Editing a minibinder against a Brassica cretica GST-domain protein

The target was the GST C-terminal domain-containing protein from Brassica cretica.

Target sequence: MFNGFCLLEVVYEPADKIWSTKGEVQEKAKKEYIEALKILESELGNKPYFGGDNFGFIDIAMTGYYMWFEASEKCGNFSIEPECPTLMASAKRCLQRDSVVNSVPEPEKIVEFAFKIRKIYCV

Starting binder sequence: SRAKRFIKFFLPMLESKDGQQFFLKALLIYDPGDSEEDKEIIQEGIDAVNDDKKIEKFVEKILNN

Predicted starting complex, target first:
């Protein structure tokens, strides 16, 4: 029995380590992060949204993760799109919606927030 | 807790009123299950929306645990 919020939980741990570590620990976290995202991409399949043809409740939750993609790529110096192209397409689709675009801070602000998180965890 | 981990991804949105409204939607759809801790954290987040001082305290609580 797997619900959408348990699936999102699998993404948290590796994402947190990308932001909060460096070196070999960070490299392992990047691999685990991509593995978790591939699970999400498999669940998405060919749908434009997790809600199917329309933006649904699960996509609201996913937007919280999607807005961190660029910051995570910069922190870890890697790219998500080559490994998860369908998920990335859906992420961009969500982030560009009129109902979402004004709610998501600019990538520079998210990177700034990520550095605040790293300072709190003393890395 | 599961709720704190979920909420951490949304914290950057709290810098704007539009982001706070989106965050509220995310809290309202989240299923805390039987976890009293998660139910309390979700309610604290709901109560903090539109209150800059409560938001500041809430963010500190989420990040320090």
């Amino acid at each position: 029995m797997f619900n959408g919020f348990c699936l999102l939980e699998v993404v948290y741990e590796p994402a947190d380590k990308i932001w909060s570590t460096k070196g070999e620990v960070q490299e392992k976290a990047k691999k685990e992060y991509i593995e978790a995202l591939k699970i999400l991409e498999s669940e998405l399949g060919n749908k434009p949204y997790f809600g199917g043809d329309n933006f649904g409740f699960i996509d609201i939750a996913m937007t919280g993760y999607y807005m961190w993609f660029e910051a995570s790529e910069k922190c870890g110096n890697f790219s998500i799109e080559p490994e998860c192209p369908t998920l990335m397409a859906s992420a961009k689709r969500c982030l560009q919606r009129d109902s979402v675009v004004n709610s998501v801070p600019e990538p520079e602000k998210i990177v700034e927030f990520a550095f605040k998180i790293r300072k709190i965890y003393c890395v | 807790s599961r709720a704190k981990r979920f909420i951490k991804f949304f914290l950057p949105m709290l810098e704007s009123k539009d982001g706070q409204q989106f965050f509220l939607k995310a809290l309202l759809i989240y299923d805390p299950g039987d976890s009293e801790e998660d139910k309390e954290i979700i309610q604290e987040g709901i109560d903090a929306v539109n209150d800059d001082k409560k938001i500041e305290k809430f963010v500190e609580k989420i990040l320090n645990n």

All structures and binding effects were computed, not measured.

Round 1 made the edit R2K in the binder's first helix, where Arg2 rested against the target's Glu9. Predicted binding got better, and the edit was kept. Lys2 also met Glu9, while the binder's Phe9 lost contact with the target's Trp19. Either positive side chain suits an acidic neighbour, so the contacts did not explain the gain.

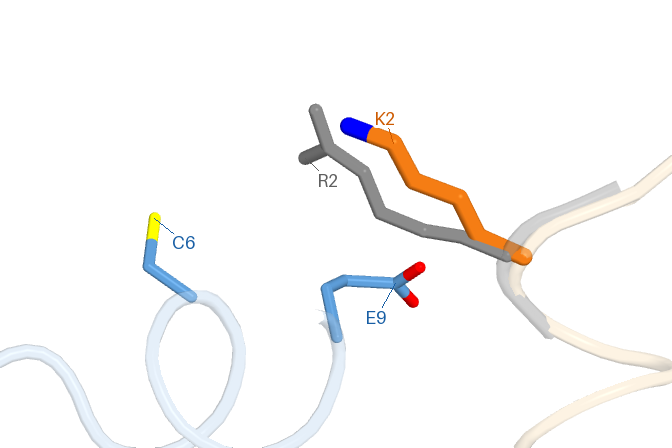
R2K is shown with the old side chain in gray, the new one in orange, and the target's Cys6 and Glu9 in blue. Each close-up shows one of several predicted models, with close polar atoms joined by dashes; some don't hold up in repeat predictions, and the text doesn't count them.

Round 2 combined K8Y and F9V in the same helix. Lys8 had hydrogen-bonded to the target's Tyr12 and Tyr121, while Phe9 had touched its Tyr12, Ala15, Gly64, Tyr65 and Trp68. The binder bearing both edits was predicted to engage the target more tightly than the best design so far, and both were carried forward. Tyr8 lay against the target's Tyr12 and Trp19. Val9 still met Tyr12, Gly64 and Tyr65 and retained a backbone hydrogen bond to Trp68. This aromatic patch may accommodate a ring better from position 8 than from 9, but this round alone could not divide the credit.

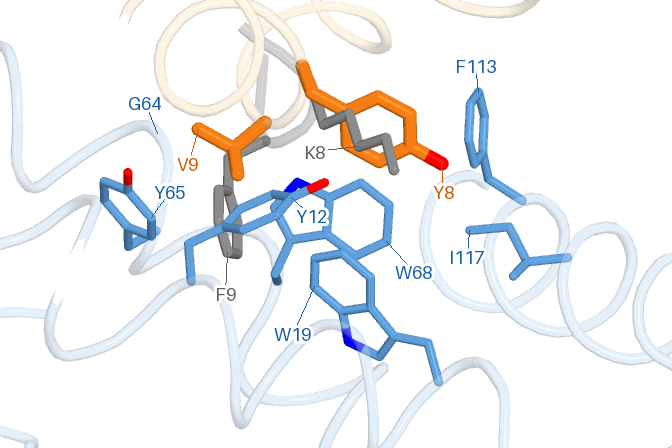
K8Y and F9V are shown with the target's Tyr12, Trp19, Gly64, Tyr65 and Trp68.

Round 3 tried V9F, restoring the ring where Val9 touched the target's Tyr12, Gly64 and Tyr65. The variant was predicted to bind worse, so Val9 stayed. Phe9 added contacts with the target's Ala15 and Trp68, and the binder's Arg5 gained a salt bridge to the target's Glu9. More contacts did not mean a better fit. With Tyr8 present, valine was preferred, perhaps because another ring crowded the patch.

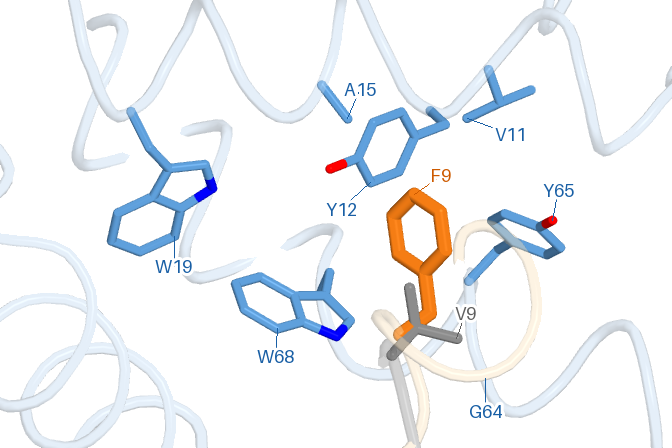
V9F is shown with the target's Tyr12, Ala15, Gly64, Tyr65 and Trp68.

Round 4 introduced A26E in the binder's second helix, where Ala26 only grazed the target's Ile60. With this edit, the binder's modelled hold loosened greatly, and alanine was retained. The variant could not be placed reliably on the target. A longer, charged side chain was probably costly beside nonpolar Ile60.

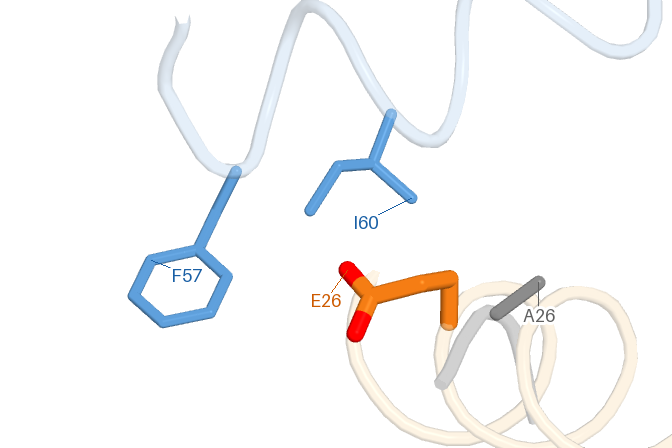
A26E is shown near the target's Phe57 and Ile60.

Round 5 tested F22L, also in the second helix. Phe22 sat among the target's Phe55, Ile60, Thr63, Val100 and Ser103. The edit was expected to leave the binder far less able to bind, and it was dropped. Leu22 reached only Ile60, and the binder's Lys25 lost its own contact with that residue. The broad ring apparently spanned a surface that leucine could not cover.

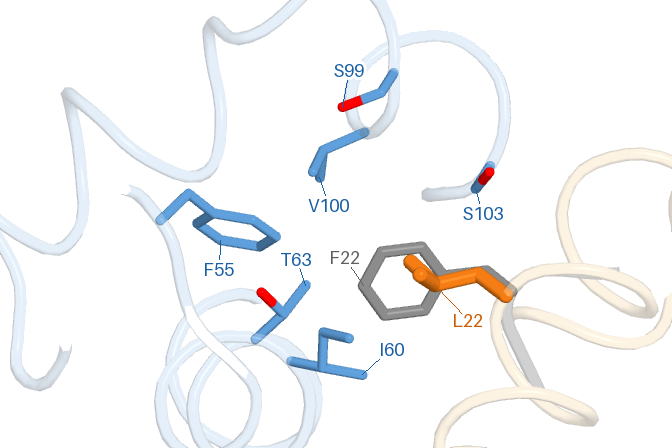
F22L is shown among the target's Phe55, Ile60, Thr63, Val100 and Ser103.

Round 6 made F10L in the first helix, where Phe10 lay over the target's Ala61 and Gly64. Here predicted binding got much worse, and Phe10 stayed. Leu10 merely brushed the target's Gly64 and Met67, and although contacts formed elsewhere, the binder's Tyr8 lost the target's Tyr12. Alanine and glycine leave a low spot on a helix, which the ring probably filled better.

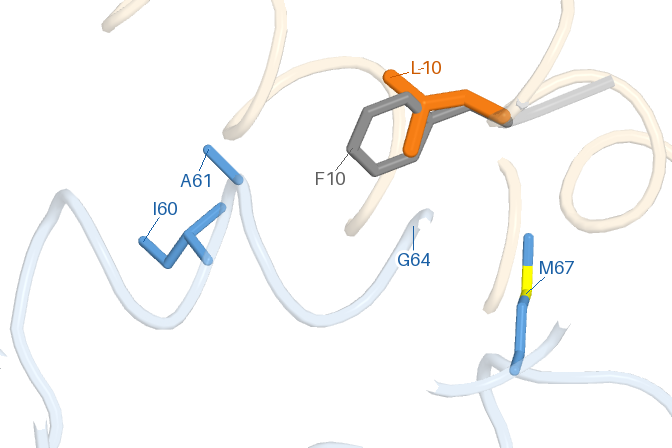
F10L is shown with the target's Ala61, Gly64 and Met67.

Round 7 tried V9Y, replacing the valine that met the target's Tyr12, Gly64 and Tyr65. The binder bearing it was computed to engage the target far less tightly than the best design so far, and was set aside. Tyr9 touched the target's Tyr12, Trp19, Tyr65 and Trp68 and hydrogen-bonded to the Tyr12 backbone, but the binder's Tyr8 no longer met Tyr12. The two adjacent binder tyrosines may have competed for space.

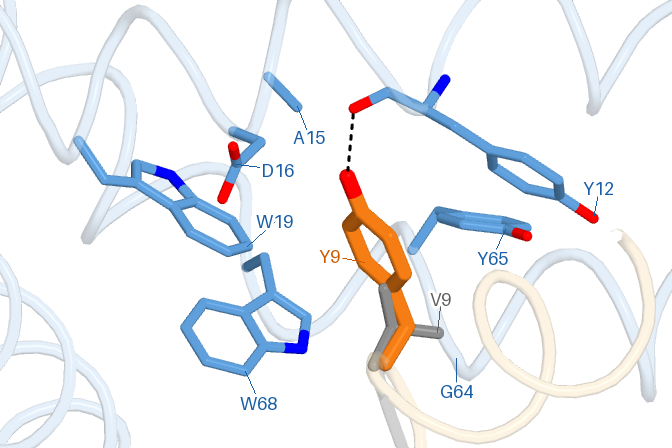
V9Y is shown with the target's Tyr12, Trp19, Tyr65 and Trp68.

Round 8 introduced R5H in the first helix, where Arg5 now leaned on the target's Tyr12. The variant was predicted to bind better and became the best design so far. His5 kept that contact and both touched and hydrogen-bonded to the target's Glu9, while the binder's Val9 settled against the target's Trp68. A compact polar ring plausibly suited a site between an acid and an aromatic residue.

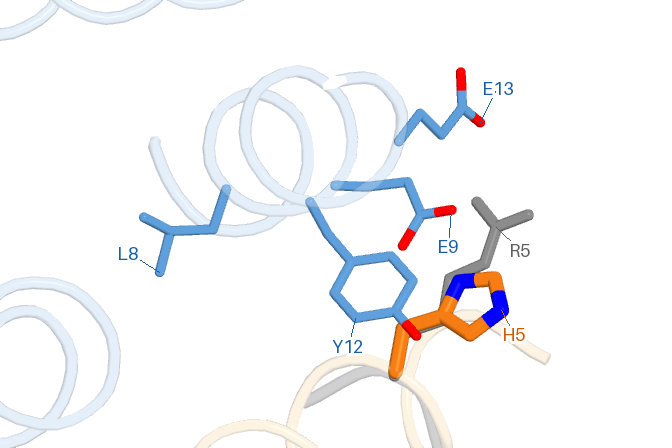
R5H is shown beside the target's Glu9 and Tyr12.

Round 9 paired K2A with Y30F. Lys2 had touched the target's Glu9, and Tyr30, in a binder loop, had touched the target's Phe5. With these edits, the predicted hold loosened sharply, and neither was kept. No dependable bound arrangement emerged. Losing the positive charge, the hydroxyl or both could have mattered, and the effects could not be separated.

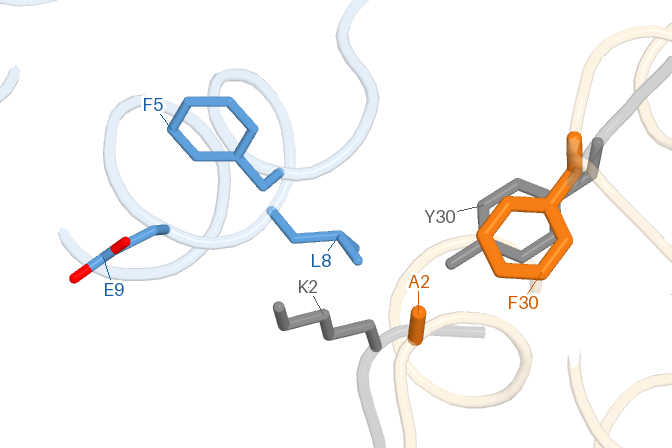
K2A and Y30F are shown with the target's Phe5, Leu8 and Glu9.

Round 10 made D31E in that loop, where Asp31 scarcely reached the target's Phe5. The edit was expected to leave the binder about as able to bind, so Asp31 remained. Glu31 made fuller contact with Phe5, but extending the same charge by one carbon seemed to offer little.

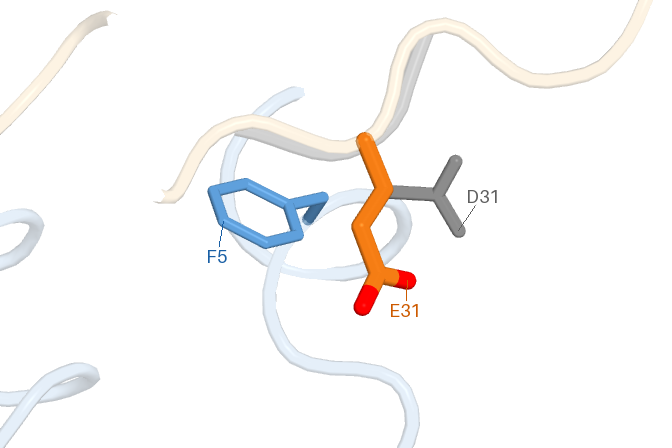
D31E is shown beside the target's Phe5.

Round 11 tested M13N in the first helix, where Met13 lay against the target's Met67. In this case predicted binding got far worse, and methionine stayed. The variant's position on the target was uncertain. Short, polar asparagine was probably a poor substitute in a contact between two flexible, nonpolar side chains.

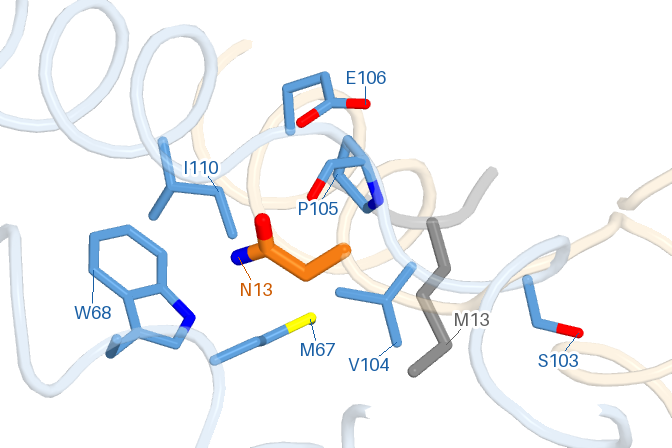
M13N is overlaid on the earlier design's pose, near the target's Met67, Trp68 and Pro105.

Round 12 tried V9E, at a valine now surrounded by the target's Tyr12, Gly64, Tyr65 and Trp68. The binder bearing it was predicted to engage the target much less tightly than the best design so far, and was discarded. There was no trustworthy complex to inspect, but burying a carboxylate among these rings would likely strip away its water without supplying an opposite charge.

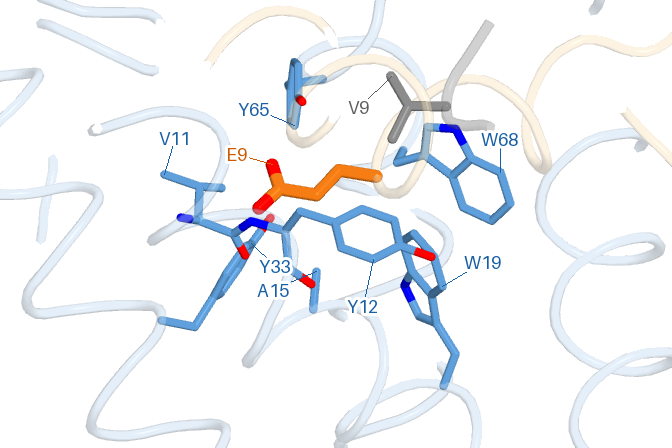
V9E is overlaid on the earlier design's pose, among the target's Tyr12, Trp19, Tyr65 and Trp68.

Round 13 introduced D31Y at the loop aspartate that skimmed the target's Phe5. The variant was computed to bind far worse and was not kept. Its placement was unreliable, so contacts could not explain the loss. Since glutamate had been tolerated, the loop may favor an acid or lack room for a ring.

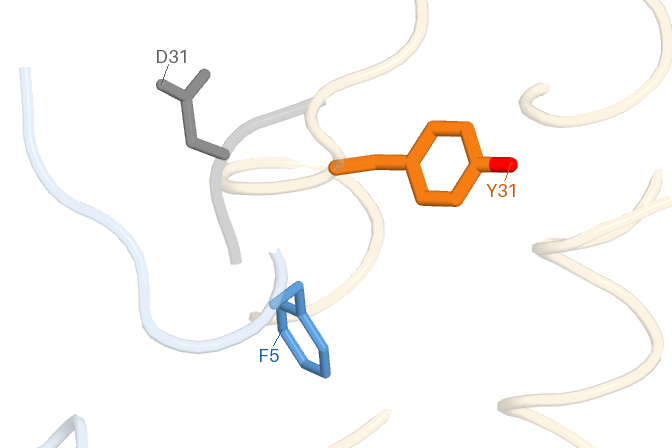
D31Y is shown near the target's Phe5.

Round 14 made K2R, restoring arginine where Lys2 met the target's Glu9. With this edit, the modelled hold was essentially unchanged, and Lys2 stayed. Arg2 touched the target's Phe5 as well as Glu9, while the binder's Phe22 and Ile29 lost the target's Val100 and Phe5, respectively. These shifts may have balanced out, and lysine's earlier advantage apparently depended on the surrounding sequence.

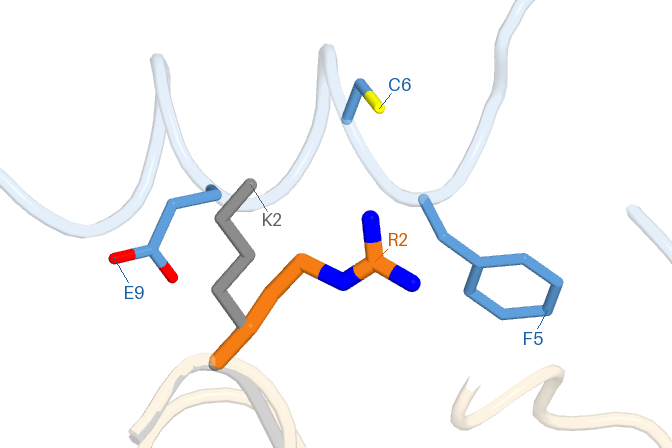
K2R is shown with the target's Phe5, Cys6 and Glu9.

Round 15 tested Y8H. By then the binder's Tyr8 touched the target's Tyr12, Trp19, Phe113 and Ile117. The edit was predicted to leave the binder less able to bind, and it was dropped. His8 kept only Tyr12 and Ile117, and the binder's Val9, Phe22 and Ile29 also lost some contact. The smaller ring probably could not bridge the whole patch.

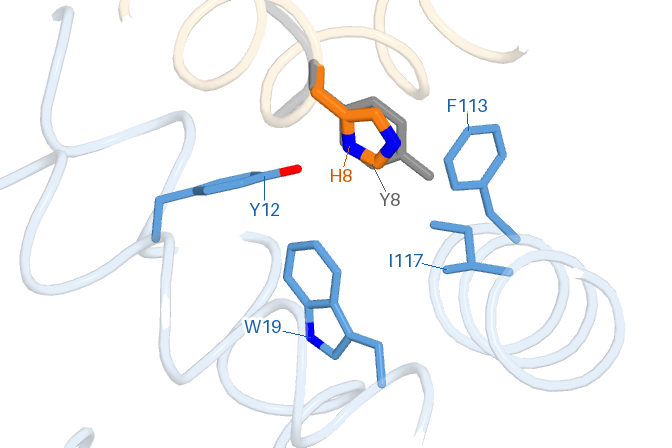
Y8H is shown with the target's Tyr12, Trp19, Phe113 and Ile117.

Round 16 tried Y8F, removing just the hydroxyl from the tyrosine in that same patch. Predicted binding got much worse, so Tyr8 was retained. The binder could not be positioned with confidence. Because histidine had cost less, a polar group may matter here, though Tyr8 showed no hydrogen bond to the target that would explain it.

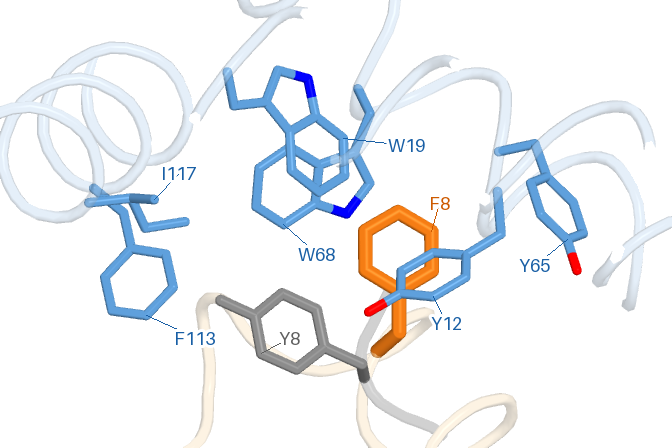
Y8F is shown among the target's Tyr12, Trp19, Phe113 and Ile117.

Round 17 combined P12L in the first helix with I29V in the second. Pro12 had nestled against the target's Met67, Trp68 and Ile110, and Ile29 against its Phe5, Phe57, Ile60 and Ala61. The binder bearing both was predicted to engage the target far less tightly than the best design so far, and neither edit was adopted. How it sat on the target was unresolved. Leucine may have crowded one site or valine underfilled the other, but neither was tested alone.

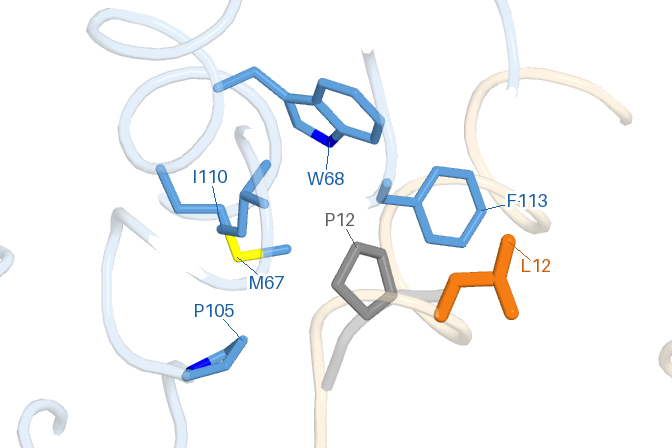
P12L is overlaid on the earlier design's pose, near the target's Met67, Trp68 and Ile110.

The best design overall came from round 8 and carried R2K, R5H, K8Y and F9V. It was predicted to bind far better than the starting binder, with a confidently modelled interface.

Final binder sequence: SKAKHFIYVFLPMLESKDGQQFFLKALLIYDPGDSEEDKEIIQEGIDAVNDDKKIEKFVEKILNN

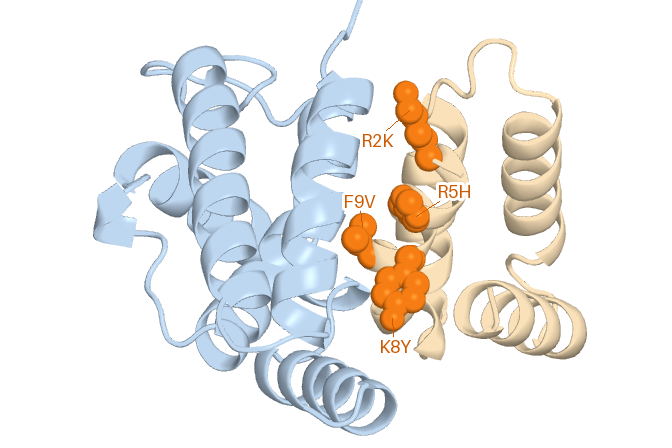
The whole final complex is shown with the target in pale blue, the binder in pale orange, and side chains that differ from the start as orange spheres.

The predictions favored a largely nonpolar face built from the binder's first two helices. At the target's aromatic patch around Tyr12, Trp19 and Trp68, they preferred tyrosine at binder position 8 beside a small, nonpolar valine at 9. They favored phenylalanine at 10, over the target's Ala61 and Gly64, and at 22, across its Ile60, Thr63, Val100 and Ser103, with methionine at 13 against its Met67. Near the target's Glu9, they preferred histidine at 5 and accepted lysine or arginine at 2. The binder's Pro12, Ile29 and Tyr30 also seemed worth preserving, though they were changed only in paired edits.

The predictions argued against rings or an acid at binder position 9, histidine or phenylalanine at 8, leucine at 10 or 22, asparagine at 13, glutamate in place of the small alanine at 26, and tyrosine in place of the acid at 31. They favored matching each side chain's size and polarity to its site over simply adding contacts.